Nanobody substitutions against S-adenosylmethionine decarboxylase proenzyme

A glutamate projects from a helix of the target, S-adenosylmethionine decarboxylase proenzyme from Rhodobacterales, placing a negative charge among small alanines, one turn from a histidine. A second helix bearing a tyrosine and a nearby strand complete the site. The binder is a nanobody of 119 residues.

Target sequence: MTLNTAAPHHHTNGLHLLIDLYNGSHLDDTARIEAAFHAIVEACGATLIRCHTHRFAPHGVTGVALLAESHISAHTWPEQGFAAFDVFMCGNTNPHAAIDVIKTYFESDDITVREVPRGR

Starting nanobody: QVQLQESGGGLVQAGGSLRLSCAASGYSISNFIMGWYRQAPGKEREFVAAITELGIPFYADSVKGRFTISRDNAKNTVYLQMNSLKPEDTAVYYCAALDVKSSSGTRYWGQGTQVTVSS

Folding the sequences together gives this model.
């Protein structure tokens, strides 16, 4: 009886990536964050339905991309260089491709990824 | 709105090279992620490569190191340089455009150009 939440999930209904980015740039740039959503969708082979972002005063952006295959979300703390992303995708997609897009758009390799399988 | 026309396809021997072009009209591509997809007979259309409005390229694993995507915004054109071609690269190649300022995910598609790689 072994609980293994990190096991590969080749037959699940979806994969949820929890992505923490540290030492990031452009985290207060809503246009860049929206462009990153589009780039993630393209890289992962997903289908964008609609995206939306909101800028907070004095700092920070929250955003979502509604997908046919579930969603992407982001919340940023530009003052800390930190951003949290959710990449949840089902179907014939490659959610891991989001990692390199995030690194590139926000100019940091300091990233932690946790994988959470959804449905069995 | 944006209209896309691919060219440069043809028959090539395995190991050879081709350069595909996609000329856009109706809209400037400066705010678009431009991409290439391909569809082999009996298969679904699959992603090949894309280049963002910032000029950042990314590729499907199956073509990394062999294909290079580029864009020339002044000529409103995107290119796909295909080197070290293999028979499994045989497909109709489609140019695609996605407006990064749109909240929707609508892609605009070209008509496609045939690439055939003989063994």
């Amino acid at each position: 009886m072994t609980l293994n939440t990190a096991a590969p999930h080749h037959h699940t209904n979806g994969l949820h990536l929890l992505i923490d980015l540290y030492n990031g740039s452009h985290l207060d740039d809503t246009a860049r964050i929206e462009a990153a959503f589009h780039a993630i969708v393209e890289a992962c082979g997903a289908t964008l339905i609609r995206c939306h972002t909101h800028r907070f005063a004095p700092h920070g952006v929250t955003g979502v991309a509604l997908l046919a295959e579930s969603h992407i979300s982001a919340h940023t703390w530009p003052e800390q260089g930190f951003a949290a992303f959710d990449v949840f995708m089902c179907g014939n997609t490659n959610p891991h491709a989001a990692i390199d897009v995030i690194k590139t758009y926000f100019e940091s390799d300091d990233i932690t990824v946790r994988e959470v399988p959804r449905g069995r | 709105q944006v209209q896309l026309q691919e060219s440069g396809g043809g028959l090539v021997q395995a190991g050879g090279s081709l350069r595909l072009s996609c000329a856009a009209s109706g809209y400037s591509i400066s705010n678009f992620i431009m991409g290439w997809y391909r569809q082999a007979p009996g298969k679904e259309r699959e992603f090949v490569a894309a280049i963002t409005e910032l000029g950042i390229p990314f590729y499907a694993d199956s073509v990394k190191g062999r294909f290079t995507i580029s864009r020339d915004n002044a000529k409103n054109t995107v290119y796909l340089q295909m080197n070290s071609l293999k028979p499994e690269d045989t497909a109709v190649y489609y140019c695609a455009a996605l407006d990064v300022k749109s909240s929707s995910g609508t892609r605009y598609w070209g008509q496609g150009t045939q690439v055939t790689v003989s063994s």

All structures are computed, and every effect comes from a model's rating of the interface rather than from measurement. Residues are numbered sequentially along each chain, without an antibody numbering scheme. Every substitution is made in the incumbent, the best nanobody so far.

Should I prioritize p.Glu53Ala, which shortens a CDR2 glutamate that only grazes target Ala35 and Tyr105? No, predicted binding falls sharply. The model finds no reliable placement for this variant. Such light contacts do not explain the loss, though the glutamate's charge or hydrogen-bonding capacity may matter.

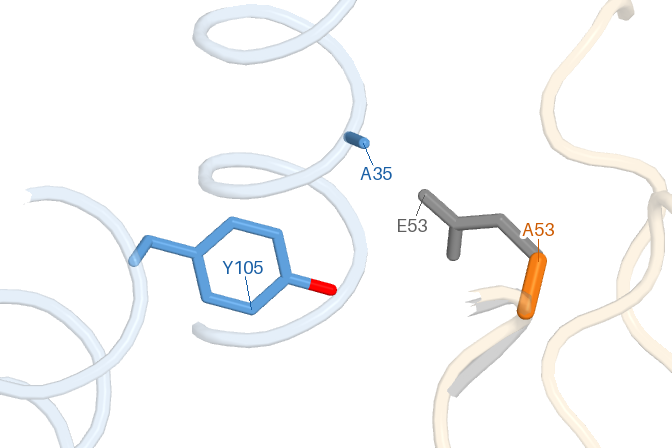
The p.Glu53Ala substitution, with the old side chain in gray, the new one in orange, and target Ala35 and Tyr105 in blue. Throughout, dashed lines are the polar contacts of just the one model drawn; the text counts only contacts that most of the models share.

Ser104 in CDR3 brushes target His38, Leu48 and Ile49. Is p.Ser104Thr a gain or a loss for predicted binding? Seemingly a gain, and this variant becomes the incumbent. The threonine lightly touches target Leu48, Ile49 and Arg50. It keeps the hydroxyl and adds a methyl branch, which may steady the loop beside the target strand.

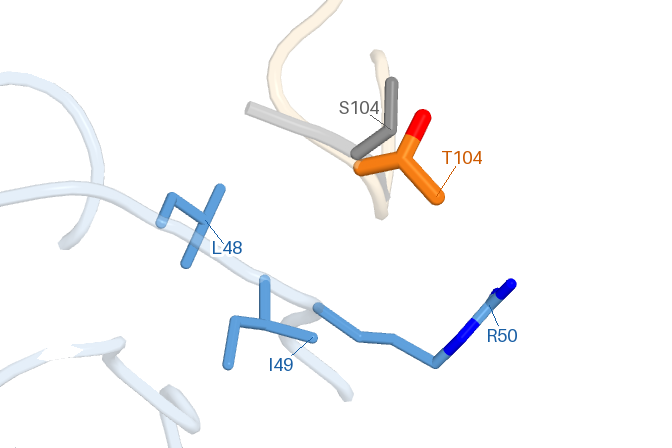
The p.Ser104Thr substitution beside target Leu48, Ile49 and Arg50.

Leu98 in CDR3 has slight contact with target His38 and Glu42. Is p.Leu98Tyr expected to enhance or reduce affinity? It is expected to reduce it greatly. The tyrosine rests against target His38 and Val41, but binder Glu53 loses its packing against target Tyr105, as does binder Phe58 against target Ala43. Accommodating the ring probably shifts CDR2.

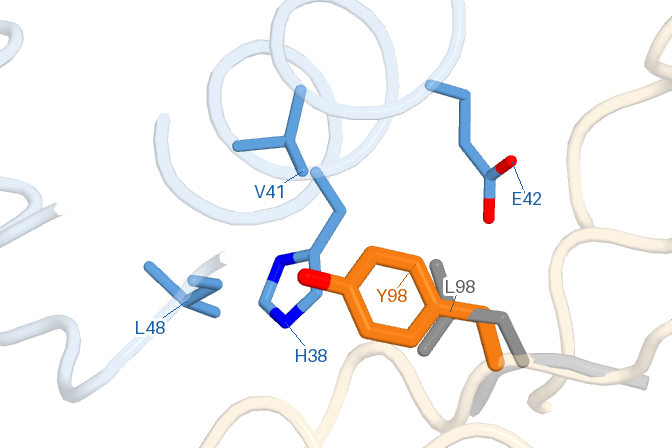
The p.Leu98Tyr substitution with target His38, Val41, Glu42 and Leu48.

Arg107 in CDR3 forms a salt bridge with target Glu42, the glutamate on the helix. If I introduce p.Arg107Ala, does predicted binding go down? Yes, it drops steeply, and the modelled complex becomes uncertain. Alanine has neither the charge nor the reach to pair with a carboxylate, so the missing bridge is the likely cause.

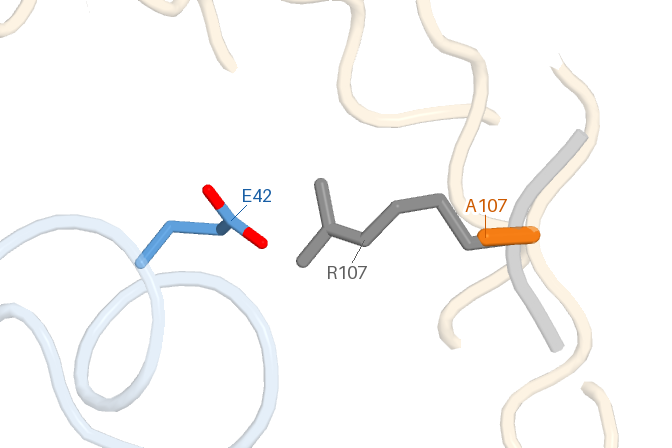
The p.Arg107Ala variant laid onto the earlier design's pose, with target Glu42.

In the incumbent, binder Glu53 now lies against target Tyr105 and hydrogen-bonds to it. What is the expected binding outcome of p.Glu53Tyr? Likely much impaired, with no dependable arrangement of the two chains. A neutral aromatic ring appears to be a poor replacement for a carboxylate, which readily accepts a hydrogen bond from tyrosine.

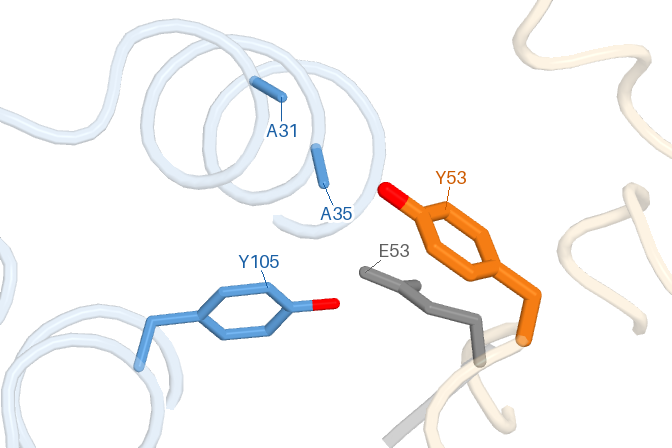
The p.Glu53Tyr substitution near target Ala31, Ala35 and Tyr105.

Ser103 in CDR3 hydrogen-bonds to target Arg50 and pairs backbone to backbone with target Cys51. Is the p.Ser103Ile variant predicted to be a stronger binder? No, a weaker one. Isoleucine keeps the backbone bond and trades the hydrogen bond to Arg50 for packing. Its bulky branched side chain may sit awkwardly here, so the lost bond need not be the cause.

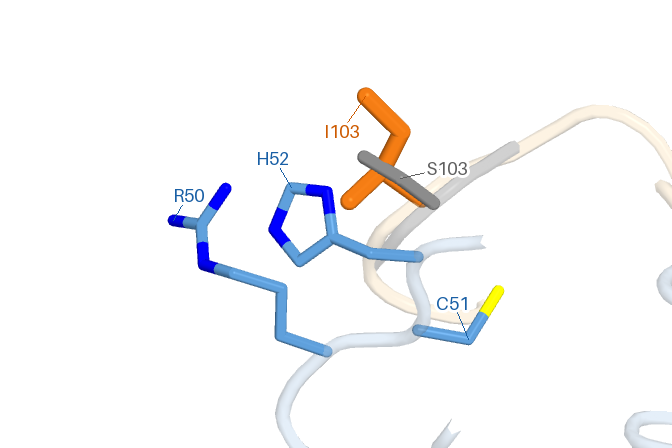
The p.Ser103Ile substitution alongside target Arg50, Cys51 and His52.

Phe58 in CDR2 rests on target Ala43 and Val101. Does p.Phe58Tyr deserve priority? No, computed binding falls. The ring keeps both partners, but binder Ile56 no longer packs against target Tyr105. The added hydroxyl may be unwelcome in this nonpolar patch and nudge the neighbouring residues.

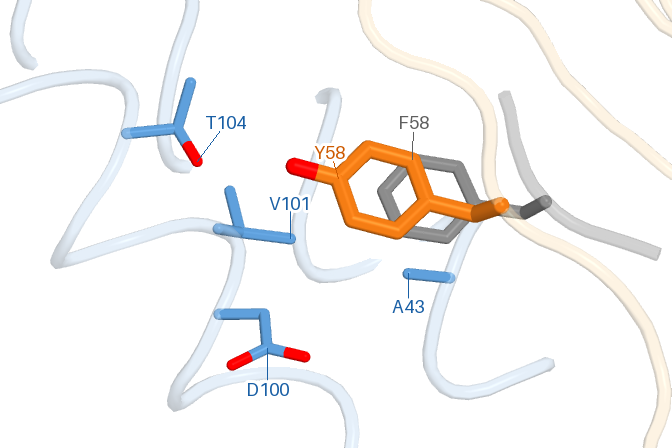
The p.Phe58Tyr substitution with target Ala43, Asp100, Val101 and Thr104.

Binder Thr104 skims target Leu48, Ile49 and Arg50. Would you call p.Thr104Asn a gain or a loss? Seemingly a loss of modelled binding. Asparagine touches the same residues just as lightly, so the contacts offer no explanation. Threonine's advantage over both serine and asparagine may come from branching close to the backbone.

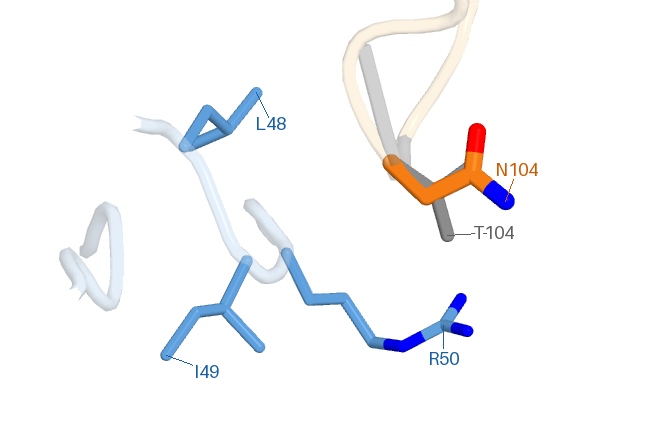
The p.Thr104Asn substitution beside target Leu48, Ile49 and Arg50.

In CDR2, Ala50 just reaches target Glu42, while Leu54 lies against target Arg32 and Tyr105. Are p.Ala50Tyr and p.Leu54Met together expected to enhance or reduce affinity? They are expected to reduce it severely, and no trustworthy complex emerges. Tyrosine may crowd the helix, or flexible methionine may pack less well than leucine, but this variant cannot separate the two effects.

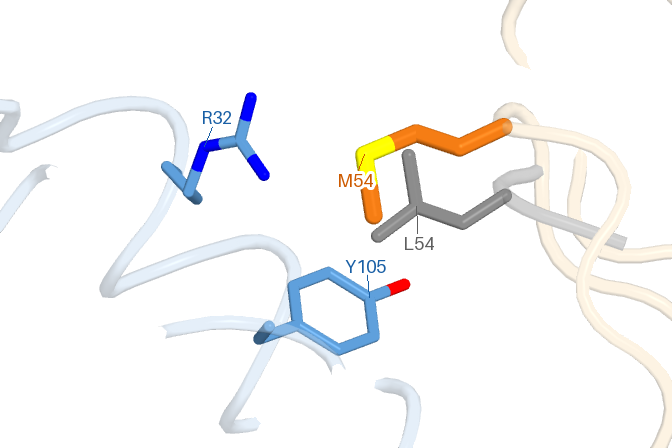
The p.Leu54Met substitution from this pair, with target Arg32 and Tyr105.

Thr52 in CDR2 makes glancing contact with target Ala39 and Tyr105. So with p.Thr52Ile, does predicted binding go down? Yes, by a wide margin. Isoleucine packs against target Tyr105, but binder Ile56 loses its own packing there, and binder Ser103 loses its hydrogen bond to target Arg50. The larger side chain may displace its neighbour, and it has no hydroxyl to offer.

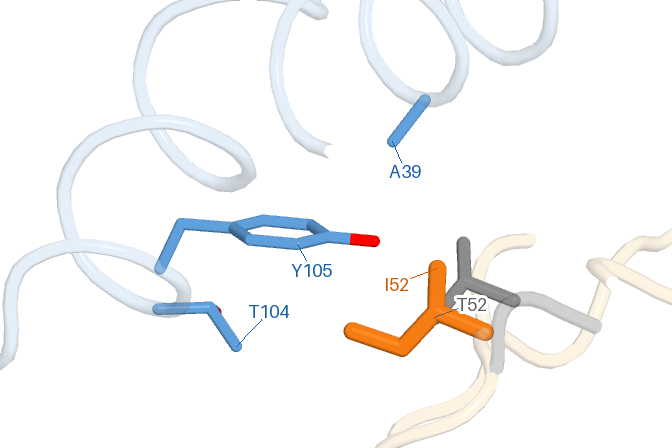
The p.Thr52Ile substitution near target Ala39, Thr104 and Tyr105.

Asp99 in CDR3 scarcely meets target His38. How is p.Asp99Ile expected to bind relative to the incumbent? Likely far worse, and the model cannot place it with confidence. The aspartate's faint contact does not account for this. It may instead help shape CDR3.

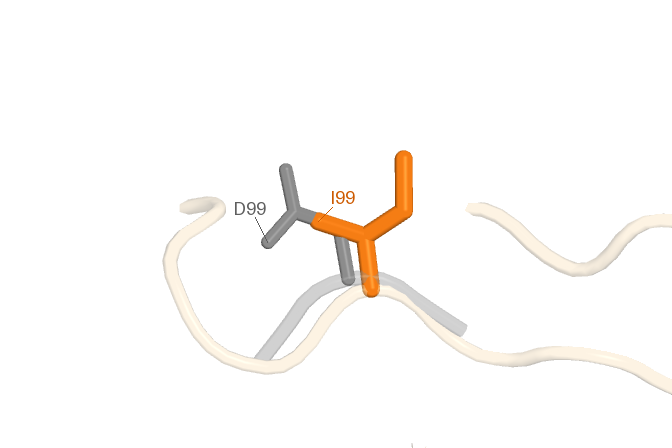
The p.Asp99Ile substitution, with no target residue close enough to draw.

Binder Ala50 grazes target Glu42, and binder Glu53 engages target Tyr105 through packing and a hydrogen bond. Do p.Ala50Lys and p.Glu53Tyr together give a stronger predicted binder? No, a much weaker one, with no settled orientation. Lysine could in principle pair with Glu42, but it does not rescue p.Glu53Tyr, which already fares badly alone. The lysine's own effect remains unknown.

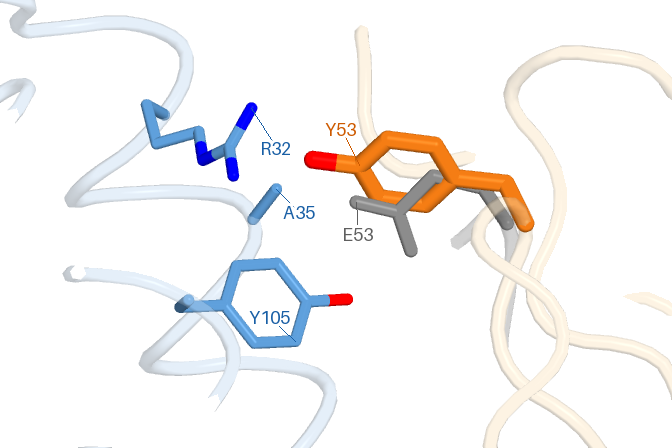
The p.Glu53Tyr substitution in this double variant, laid onto the earlier design's pose, with target Arg32, Ala35 and Tyr105.

Should I prioritize p.Glu53Arg, which reverses the charge of the binder residue hydrogen-bonded to target Tyr105? No, predicted binding falls heavily, and the docking is unreliable. Since alanine, tyrosine and arginine all do poorly, this position probably needs the acidic group.

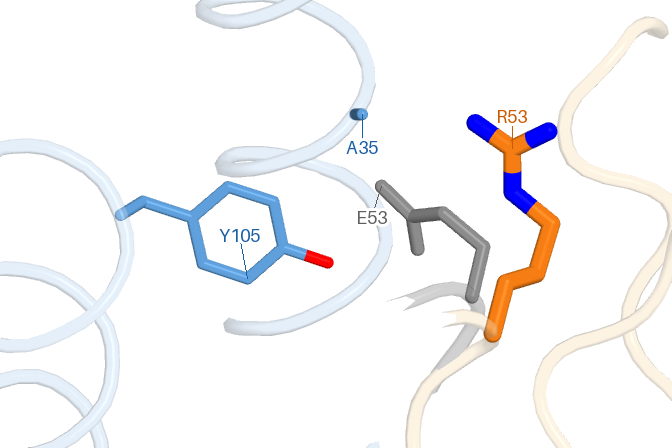
The p.Glu53Arg substitution with target Ala35 and Tyr105.

Binder Phe58 covers target Ala43 and Val101. In CDR3, Val100 sits against target Ala35 and His38, with a backbone hydrogen bond to the histidine. Is p.Phe58Leu with p.Val100Gln a gain or a loss? Seemingly a large loss of computed binding, leaving no credible pose. One substitution removes an aromatic face and the other makes a nonpolar contact polar, and either or both could be responsible.

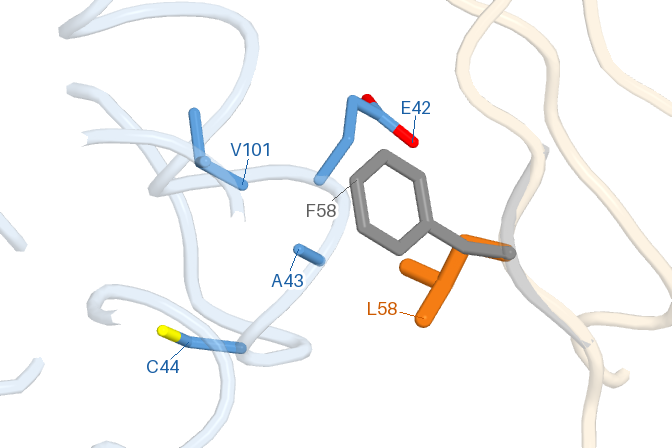
The p.Phe58Leu substitution in this double variant, laid onto the earlier design's pose, with target Glu42, Ala43, Cys44 and Val101.

Lys101 in CDR3 has no consistent target contact, while binder Ser103 hydrogen-bonds to target Arg50 and the backbone of target Cys51. Are p.Lys101Arg and p.Ser103Pro together expected to enhance or reduce affinity? They are expected to enhance it, and both pass into the new incumbent. The arginine likewise finds no steady partner, and the proline keeps only the backbone bond to Cys51. Proline may stiffen the loop in a suitable shape, although neither substitution can be credited alone.

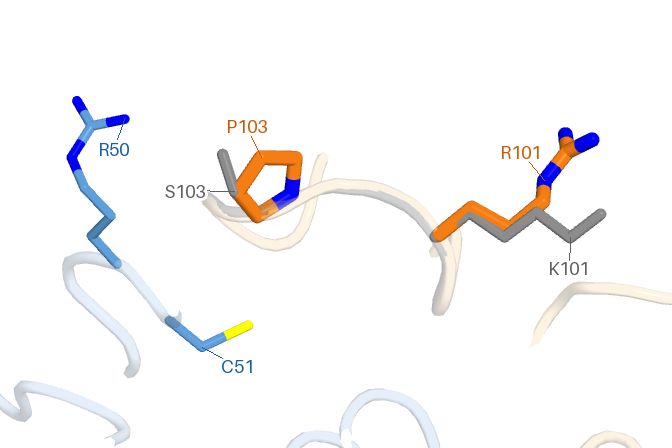
The p.Ser103Pro and p.Lys101Arg substitutions with target Arg50 and Cys51.

Ile56 in CDR2 leans on target Thr104 and Tyr105. If I introduce p.Ile56Leu, does predicted binding go down? No, it goes up, and this variant takes over as incumbent. Leucine packs against target Val101 and Thr104. It has the same size as isoleucine but branches farther from the backbone, which may fit this helix better.

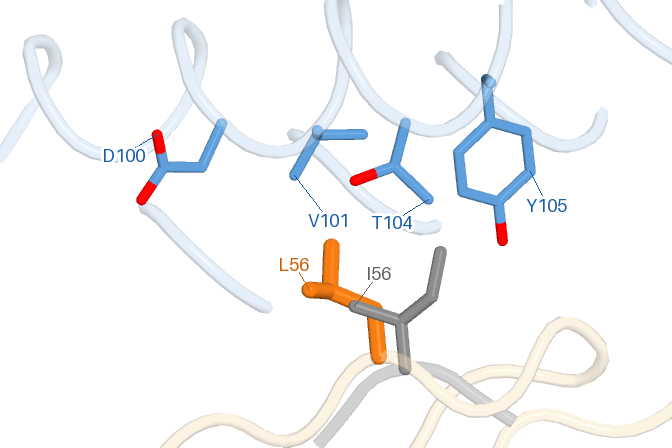
The p.Ile56Leu substitution beside target Asp100, Val101, Thr104 and Tyr105.

Ile33 in CDR1 nestles against target His38, Ala39 and Glu42. What binding outcome is expected for p.Ile33Glu? Likely severely impaired relative to the incumbent, with no convincing complex. The substitution probably both removes hydrophobic packing and brings a negative charge up against Glu42.

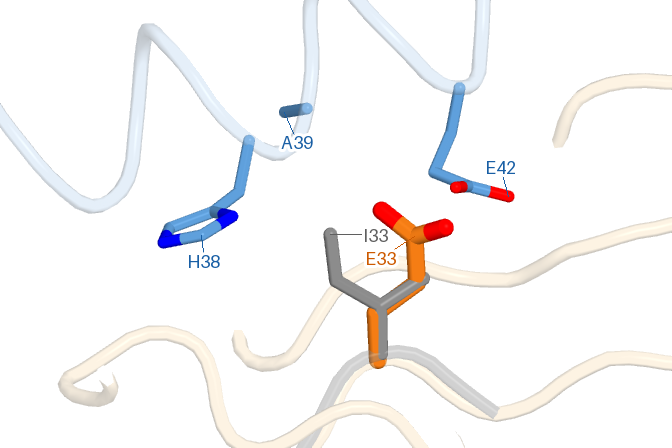
The p.Ile33Glu variant laid onto the earlier design's pose, with target His38, Ala39 and Glu42.

Gly105 in CDR3 lightly touches target His38 and Leu48. Is the p.Gly105Asn variant predicted to bind more strongly? No, about as well, so the incumbent keeps its glycine. Asparagine brushes only Leu48, and binder Val100 loses its backbone hydrogen bond to target His38. There seems to be room for this side chain, but little for it to grip.

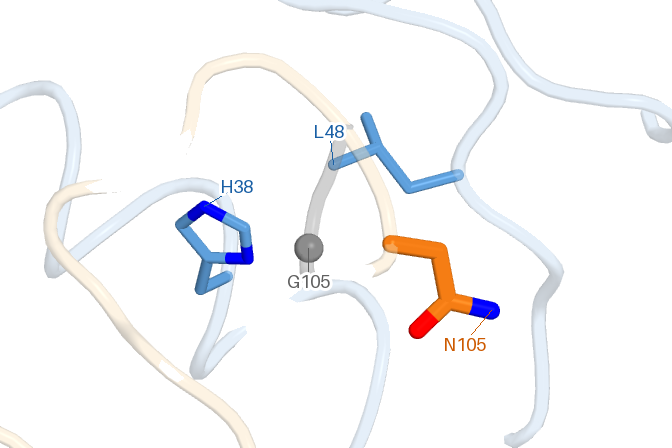
The p.Gly105Asn substitution near target His38 and Leu48.

Is p.Asp99Thr worth prioritizing, given that binder Asp99 only skims target His38? No, modelled binding falls a long way. Threonine keeps that light touch, but binder Ile33 and Leu54 lose their packing against target Glu42 and Arg32, respectively, and binder Val100 loses its backbone bond to His38. Losses across all three loops, together with the isoleucine result, suggest that the aspartate helps organize the binding surface.

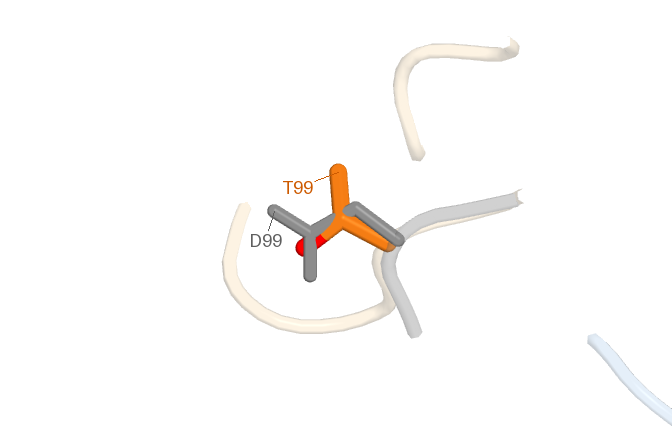
The p.Asp99Thr substitution, with no target residue near enough to be shown.

The best design overall carries p.Ile56Leu, p.Lys101Arg, p.Ser103Pro and p.Ser104Thr. It is predicted to bind far better than the start, through a confidently modelled interface.

Final nanobody: QVQLQESGGGLVQAGGSLRLSCAASGYSISNFIMGWYRQAPGKEREFVAAITELGLPFYADSVKGRFTISRDNAKNTVYLQMNSLKPEDTAVYYCAALDVRSPTGTRYWGQGTQVTVSS

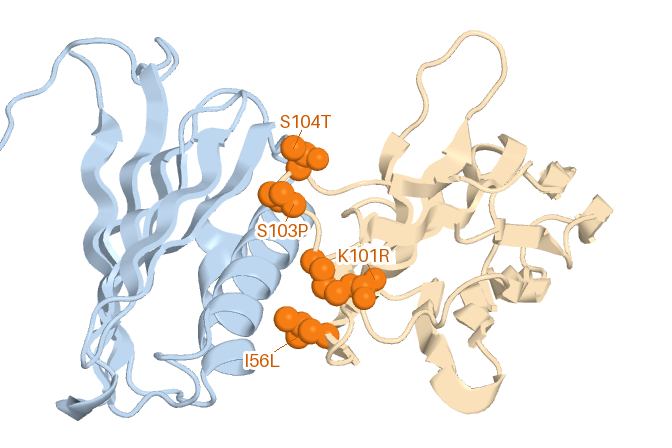
The whole final complex, with the target in pale blue, the binder in pale orange, and side chains that differ from the start as orange spheres.

Around target Glu42, the predictions favor a binder that supplies a positive charge from Arg107 and aliphatic packing from Ile33 and Leu98, both of which also meet target His38. Framework Tyr37 adds a hydrogen bond to Glu42, and binder Val100 and Ser102 make backbone hydrogen bonds to His38, though none of these three is varied alone.

Around target Tyr105, they favor hydrogen bonds from the binder's small Thr52 and acidic Glu53, with nonpolar Leu54, Leu56 and Phe58 covering the nearby helical surface. Along the target strand, they favor a backbone bond to Cys51 and compact side chains on the binder: Thr104, which packs against target Arg50 in the final model, and Pro103, at least in company with Arg101.

The predictions argue against an acid at binder position 33, a large ring at 98, a hydroxyl on the ring at 58, and isoleucine at 52 or 103. They also favor leaving binder Glu53, Asp99 and Arg107 in place, even though the aspartate hardly meets the target.